Client: My target is virginiamycin B lyase from Clostridiaceae, possibly just one domain of it: MNIKISEYNLPIEKSGPYGITVGPDGAIWFTENAGNRIGRITTSGEFVEYPLPTKNAKPHAITSGKDGDLWFTEWGSNKIGRITPYGEITEYQIPTPVSEPHGLVLEPYGAIWFSEESDKIGQLVY

My starting design is an antibody Fv: VH: EVQLQQSGPELVKPGASVKISCKASGYSFTDSVMNWVKQSHGKNLEWIGLIVILYDIIRYNQKFKGKATLTVDKSSRTAYMELLSLTSEDSAVYYCARRPIYEVNSMVWGAGTTVTVSS VL: DIQMTQTTSSLSASLGDRVTISCRASQDINGTLHWYQQKPDGTVNLLIFYTYNLGSGVPSRFSGSGSGTDYSLTISNLEQEDIATYFCQQRWSDTRTFGGGTKLEIK

Folding the sequences together gives this model.
């Protein structure tokens, strides 16, 4: 088996990309943990970057949701974020303070589940 | 550079309909998030809705469902808003406002279309 | 719907002044707050998006701040071209709503 690895430089240095997923638009969506942005790259290498409303949010994991949006964890601000494929962001407070959210996934029937280092598993229903 | 050309003023009778246009003059029409905004009495702004042209996504302010209909014609690079069953409350200036999908820090507004409903 | 309140409907200031315009939301909008400038000729510009980020081509004398329900637009070194009505808008809910506007006049 032969594999080929290609790499793409982010437009802004020190962005610190972290979580990554396939979006509902077929592009690749990723969090910029240090850069405080949600990034998008097409399979042809074209970048788009969206700043988060909350400073120092430290976005972590990202996944596609059931209704064509994407969902992500904000470790630093203790929020769950949502971004539309046209770049509009909404943020939701996690009830437990300083919960330290990390990973999240979409379940087959549409809820978003996420982990909290504070020894909880969160469920978001919408 | 994207420029938005809105159709001219409309004087209409109560109960009629009006369709106003917003023509884009750029290569980026399909990459547009096109918003419509009502301004009453030169002051109060109300968001009517948006259309995301590339994805055929339409969102309405619930207040304007049944009153406004948003459409596009990609071949003429024109967005439309139709207002139905006009009353004096619909007399206002209506703006289209566009940003590209890939950029949230830029918004271009049209010059506005004045609609006057008089009996 | 989320109500946006700009309690000051008009405000007078001198050239070079520092001016602050306030906007309050009826519930927490998590920093999803934008500012628009409408000039006397009707021209509308995006000034600030997501509370503190400058719109394209906006001079650095404009700044935004706030969190939760309370937000502010600040103009330092007021210039003649800043005569306008300033609107806040929330985009946290599906229905985007505007404040009532604050008209800025030079005295």
């Amino acid at each position: 088996m032969n594999i080929k690895i290609s790499e793409y430089n982010l437009p802004i240095e020190k962005s610190g990309p972290y979580g990554i997923t396939v979006g509902p638009d077929g592009a690749i969506w990723f969090t910029e943990n240090a850069g405080n942005r949600i990034g998008r790259i097409t399979t042809s290498g074209e970048f788009v970057e969206y700043p988060l409303p909350t400073k120092n949010a430290k976005p972590h994991a990202i996944t596609s949701g059931k209704d064509g949006d994407l969902w992500f964890t904000e470790w630093g601000s203790n929020k769950i974020g949502r971004i539309t494929p046209y770049g509009e962001i909404t943020e939701y407070q996690i009830p437990t303070p300083v919960s330290e959210p990390h990973g999240l996934v979409l379940e087959p029937y549409g809820a978003i589940w996420f982990s909290e280092e504070s020894d909880k598993i969160g469920q978001l229903v919408y | 550079e994207v420029q938005l050309q809105q159709s001219g003023p409309e004087l209409v009778k109560p109960g009629a309909s009006v369709k106003i246009s917003c023509k884009a003059s750029g290569y980026s029409f399909t990459d547009s998030v096109m918003n419509w905004v009502k301004q009453s009495h030169g002051k109060n702004l109300e968001w009517i809705g948006l259309i995301v042209i590339l994805y055929d996504i339409i969102r309405y302010n619930q207040k304007f469902k049944g009153k406004a209909t948003l459409t596009v014609d990609k071949s003429s690079r024109t967005a439309y808003m139709e207002l139905l069953s006009l009353t004096s409350e619909d007399s206002a200036v209506y703006y289209c406002a566009r940003r590209p999908i890939y950029e949230v820090n830029s918004m271009v507004w049209g010059a506005g279309t004045t609609v006057t409903v008089s009996s | 719907d989320i109500q946006m309140t700009q309690t000051t409907s008009s405000l007078s200031a001198s050239l070079g002044d520092r001016v602050t315009i306030s906007c309050r939301a009826s519930q927490d909008i998590n920093g999803t707050l934008h500012w628009y400038q409408q000039k006397p000729d009707g021209t509308v510009n995006l000034l600030i998006f997501y509370t503190y980020n400058l719109g394209s081509g906006v001079p650095s004398r404009f700044s935004g701040s706030g969190s939760g329900t309370d937000y502010s637009l600040t103009i330092s070194n007021l210039e003649q071209e800043d005569i306008a009505t300033y609107f806040c808008q929330q985009r946290w809910s599906d229905t985007r709503t505007f404040g009532g506007g604050t008209k800025l006049e030079i005295k």

How does it sit on the target?

Consultant: Every structure and binding outcome here is a computed prediction, not a measurement. H: and L: mark the heavy and light chains, each numbered sequentially, and unprefixed residues are the target's.

The heavy chain gathers H:V33, H:V52, H:I57 and H:I101 around Y86, in a target loop. Nearby, E88 forms salt bridges with H:R99, L:R91 and L:R96. The light chain lays aromatic side chains against P51, P53 and K55, and hydrogen-bonds to the strand backbone at I89 and E91.

Client: What does H:V52M do in CDR-H2?

Consultant: That design ranks far lower than the start, which remains the baseline. The valine rests against Y86, whereas with methionine the antibody cannot be placed reliably. A longer side chain may crowd the cluster around that ring.

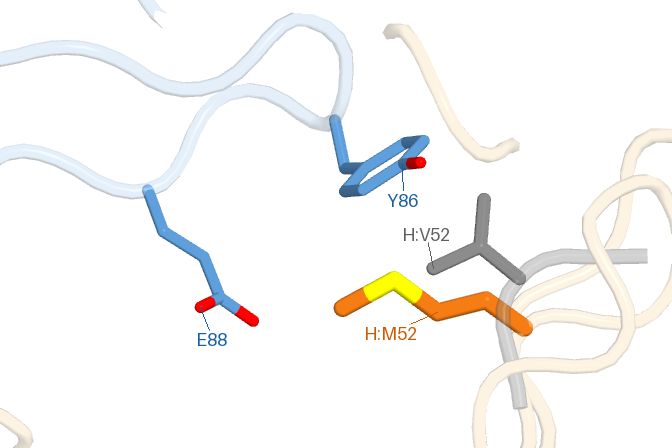
H:V52M beside target Y86 and E88, with the old side chain gray, the new one orange and target residues blue. In every panel, a dashed line is a polar contact in that particular model; the text follows the consensus of the predictions, so the two can differ.

Client: And L:R91L, in CDR-L3?

Consultant: Computed binding goes up, and this becomes the baseline. The salt bridge to E88 is lost, and leucine makes no lasting target contact. Elsewhere, though, H:Y102 gains a hydrogen bond to R40, L:Y52 gains one to the backbone of L52, and L:N53 settles against P51. Perhaps the arginine is dispensable with others serving E88, and replacing it lets the loops seat better.

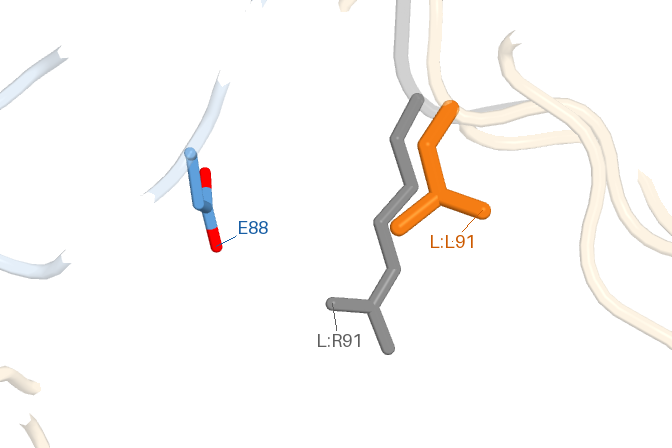
L:R91L with target E88.

Client: How about L:N30Q, in CDR-L1?

Consultant: It is predicted to strengthen binding, so it carries forward. In the baseline, the asparagine hydrogen-bonds to K79. Glutamine keeps that bond and also lies against K79 and E91, probably helped by its extra methylene. Across the interface, H:L50 comes into contact with Y86.

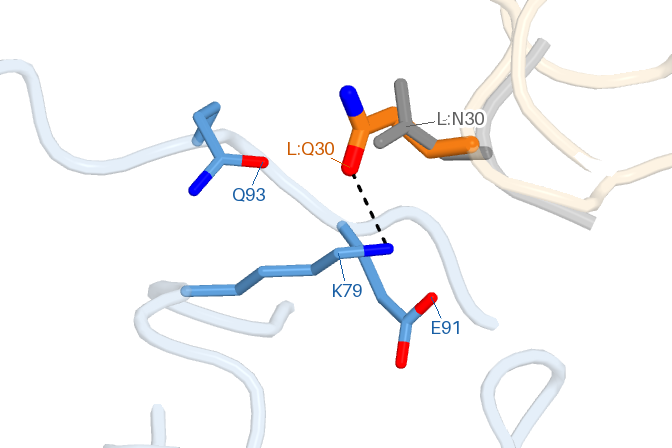
L:N30Q with target K79, E91 and Q93.

Client: What happens with H:Y102L, in CDR-H3?

Consultant: This is expected to be a much weaker binder, so tyrosine stays. It lies against R40 and V48 and hydrogen-bonds to R40, while the leucine design has no dependable binding geometry. Leucine lacks both the flat ring and the hydroxyl, and either loss could matter.

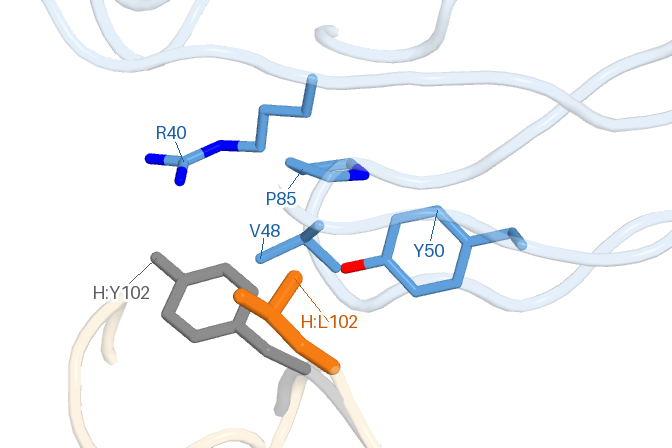
H:Y102L laid onto the earlier design's pose, with target R40, V48, Y50 and P85.

Client: Back in CDR-L1, what about L:T32A?

Consultant: Computed binding goes down sharply, and the baseline holds. Threonine only grazes P53 and I89, yet with alanine the pose becomes uncertain. Such light contacts don't explain the drop, though threonine may help shape the loop.

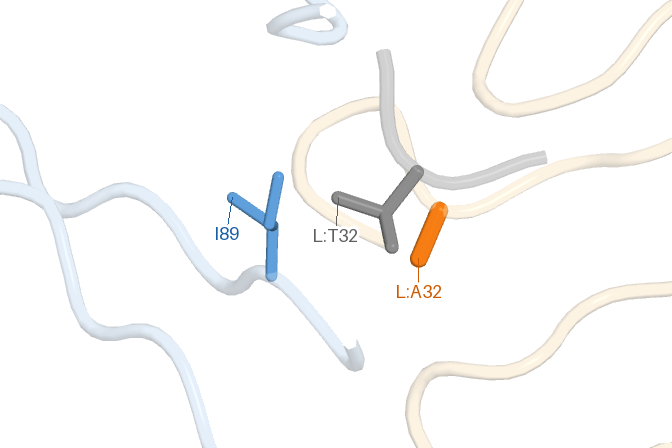
L:T32A with target I89.

Client: How does L:Y50L fare in CDR-L2?

Consultant: It ranks far lower and is dropped. The tyrosine presses against P53 and I89 and hydrogen-bonds to the I89 backbone. No convincing complex emerges with leucine, which presumably cannot replace that combination of ring and polar tip.

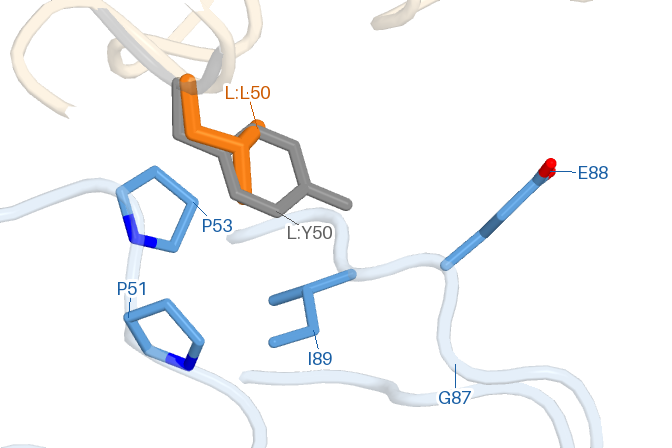
L:Y50L laid onto the earlier design's pose, with target P51, P53, G87, E88 and I89.

Client: And H:L50V, in CDR-H2?

Consultant: The mutation is predicted to weaken binding greatly, so leucine remains. Leucine reaches Y86, but valine holds no consistent contact with the target. Both are hydrophobic, which suggests that reach and shape matter here.

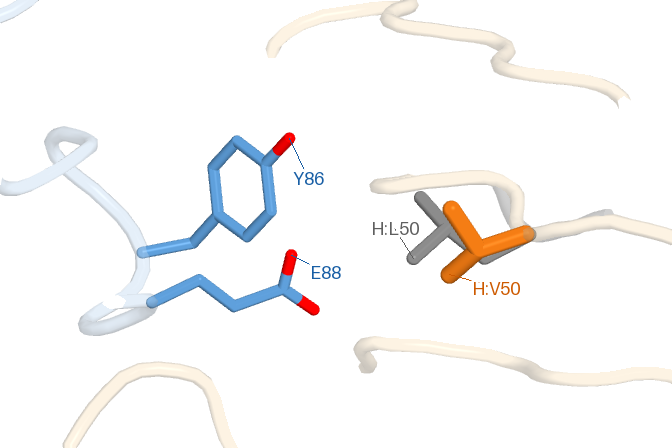
H:L50V with target Y86 and E88.

Client: What comes of L:N53H, in CDR-L2?

Consultant: This design ranks higher and becomes the baseline. Histidine keeps asparagine's contact with P51 and adds a hydrogen bond to the backbone of L52. Its ring plausibly suits this loop by offering a flat face to the proline and a nitrogen to the backbone.

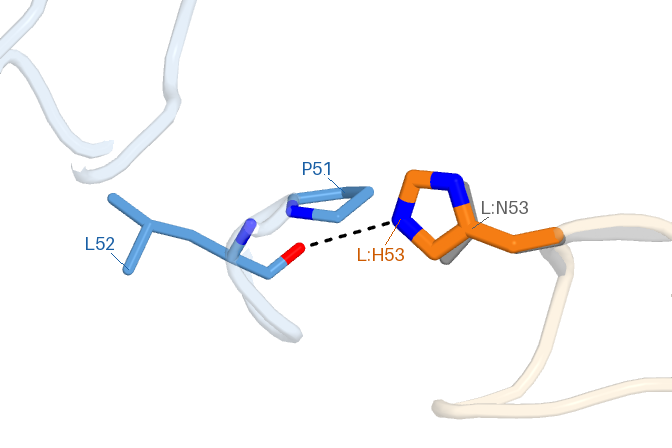
L:N53H with target P51 and L52.

Client: What about L:G31M, in CDR-L1?

Consultant: Computed binding goes down steeply, and glycine is kept. It just brushes P53, and the methionine design has no trustworthy pose. There may be no room for a long side chain, or the loop may need glycine's backbone freedom.

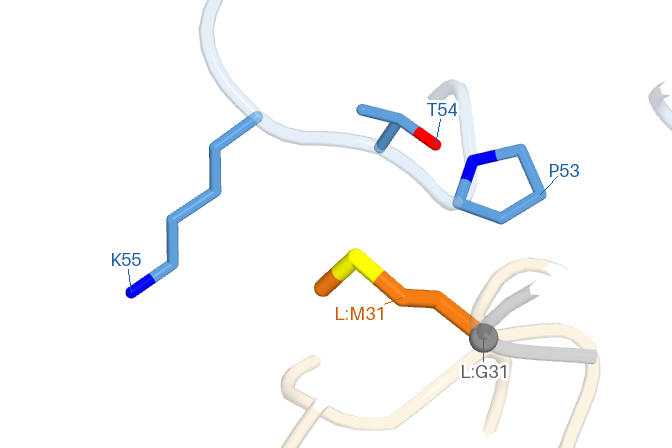
L:G31M laid onto the earlier design's pose, with target P53, T54 and K55.

Client: In CDR-L2 again, how does L:Y50F do?

Consultant: It is expected to be a far weaker binder, leaving the baseline as it is. Phenylalanine retains a ring that could meet P53 and I89, yet the complex is no longer predicted with confidence. Both leucine and phenylalanine lack the hydroxyl, so tyrosine's hydrogen bond to the I89 backbone is probably important.

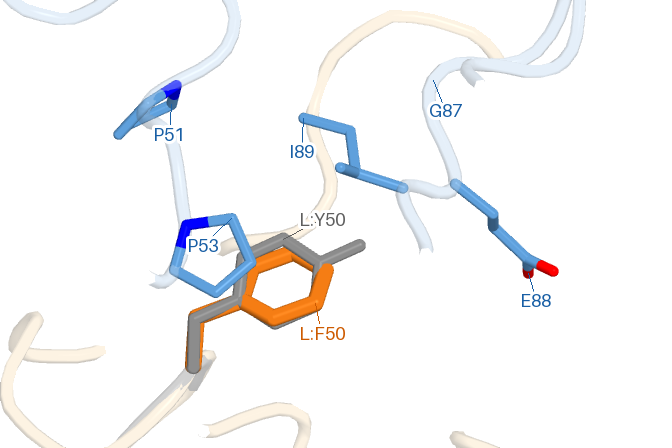
L:Y50F laid onto the earlier design's pose, with target P51, P53, G87, E88 and I89.

Client: And H:L50R, in CDR-H2?

Consultant: That ranks much lower and is set aside. Leucine sits against Y86, while arginine leaves the antibody's placement unresolved, even with acidic E88 nearby. Together with the valine result, this suggests a need for a nonpolar side chain of about leucine's size.

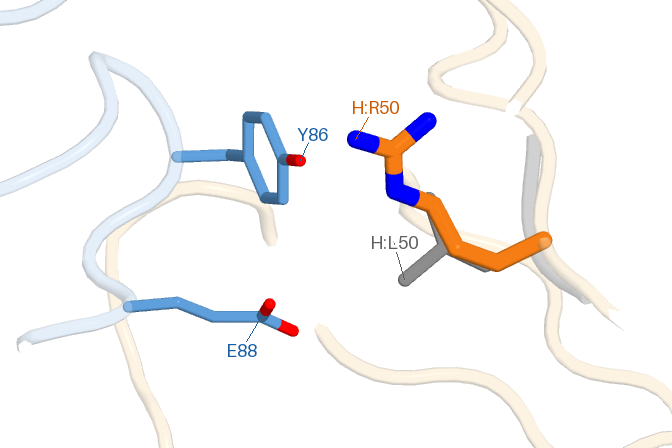
H:L50R laid onto the earlier design's pose, with target Y86 and E88.

Client: What does H:I101S do in CDR-H3?

Consultant: It is predicted to weaken binding severely, so isoleucine stays. Its side chain touches Y86 while its backbone hydrogen-bonds to the target's Y50. Serine could in principle keep that bond, but gives no reliable pose, pointing to lost hydrophobic bulk as the likely cause.

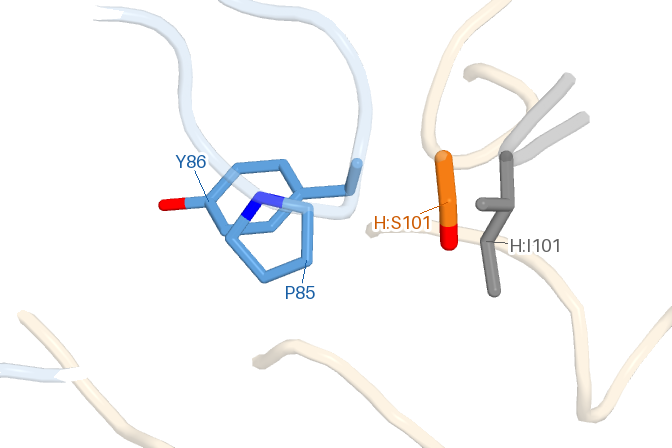
H:I101S laid onto the earlier design's pose, with target P85 and Y86.

Client: How about H:I53P, in CDR-H2?

Consultant: Computed binding goes up, making this the baseline. Neither residue has a persistent target contact, and the salt bridge from H:R99 to E88 disappears, so the contacts don't explain the gain. Proline might stiffen the loop that carries H:V52 and H:I57 toward Y86.

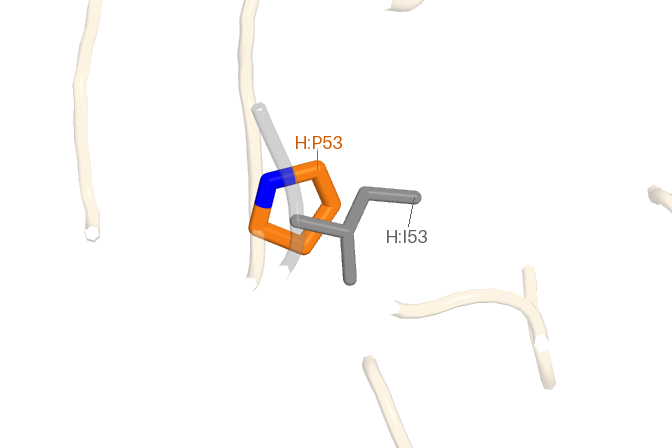
H:I53P, with no target residue close enough to be drawn.

Client: And H:P100T, in CDR-H3?

Consultant: It ranks about the same, and the baseline keeps its proline. Neither side chain engages the target steadily. The salt bridge from H:R99 to E88 returns without evident benefit, suggesting that it is not decisive.

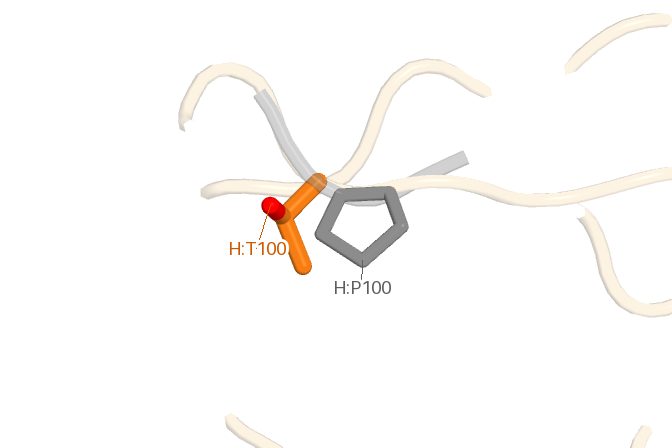
H:P100T, with no target residue close enough to be drawn.

Client: Which design is best overall?

Consultant: The one combining L:R91L, L:N30Q, L:N53H and H:I53P. It ranks far higher than the start, and its interface is confidently predicted. Its sequence is: VH: EVQLQQSGPELVKPGASVKISCKASGYSFTDSVMNWVKQSHGKNLEWIGLIVPLYDIIRYNQKFKGKATLTVDKSSRTAYMELLSLTSEDSAVYYCARRPIYEVNSMVWGAGTTVTVSS VL: DIQMTQTTSSLSASLGDRVTISCRASQDIQGTLHWYQQKPDGTVNLLIFYTYHLGSGVPSRFSGSGSGTDYSLTISNLEQEDIATYFCQQLWSDTRTFGGGTKLEIK

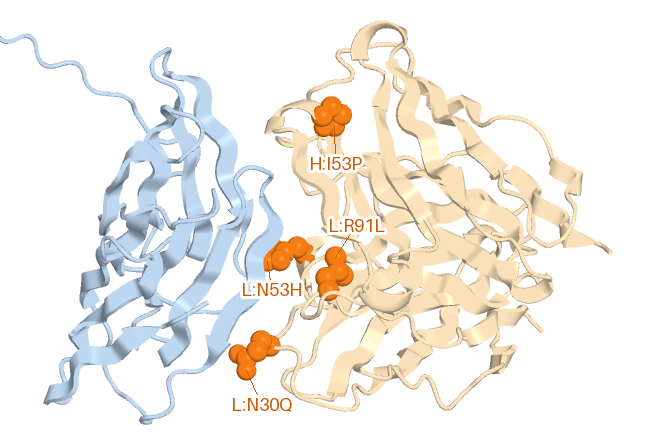
The whole final complex, with the target pale blue, the binder pale orange and side chains that differ from the start as orange spheres.

Client: So what does this target want from a binder?

Consultant: The predictions favor a closely fitted hydrophobic cluster around Y86, with leucine at H:50, valine at H:52 and isoleucine at H:101. They favor tyrosine at H:102 against R40 and V48, and tyrosine at L:50, hydroxyl included, for the I89 backbone. Side chains that both pack and hydrogen-bond also suit L:30, where glutamine meets K79 and E91, and L:53, where histidine meets P51 and L52.

More salt bridges are not automatically better: E88 keeps L:R96 as a partner, while leucine ranks above arginine at L:91. Positions with little direct contact count too, with proline favored at H:53, glycine at L:31 and threonine at L:32. The predictions argue against shrinking, lengthening or charging the side chains around Y86, replacing the tyrosine at H:102 or L:50, adding bulk at L:31, or trimming L:32.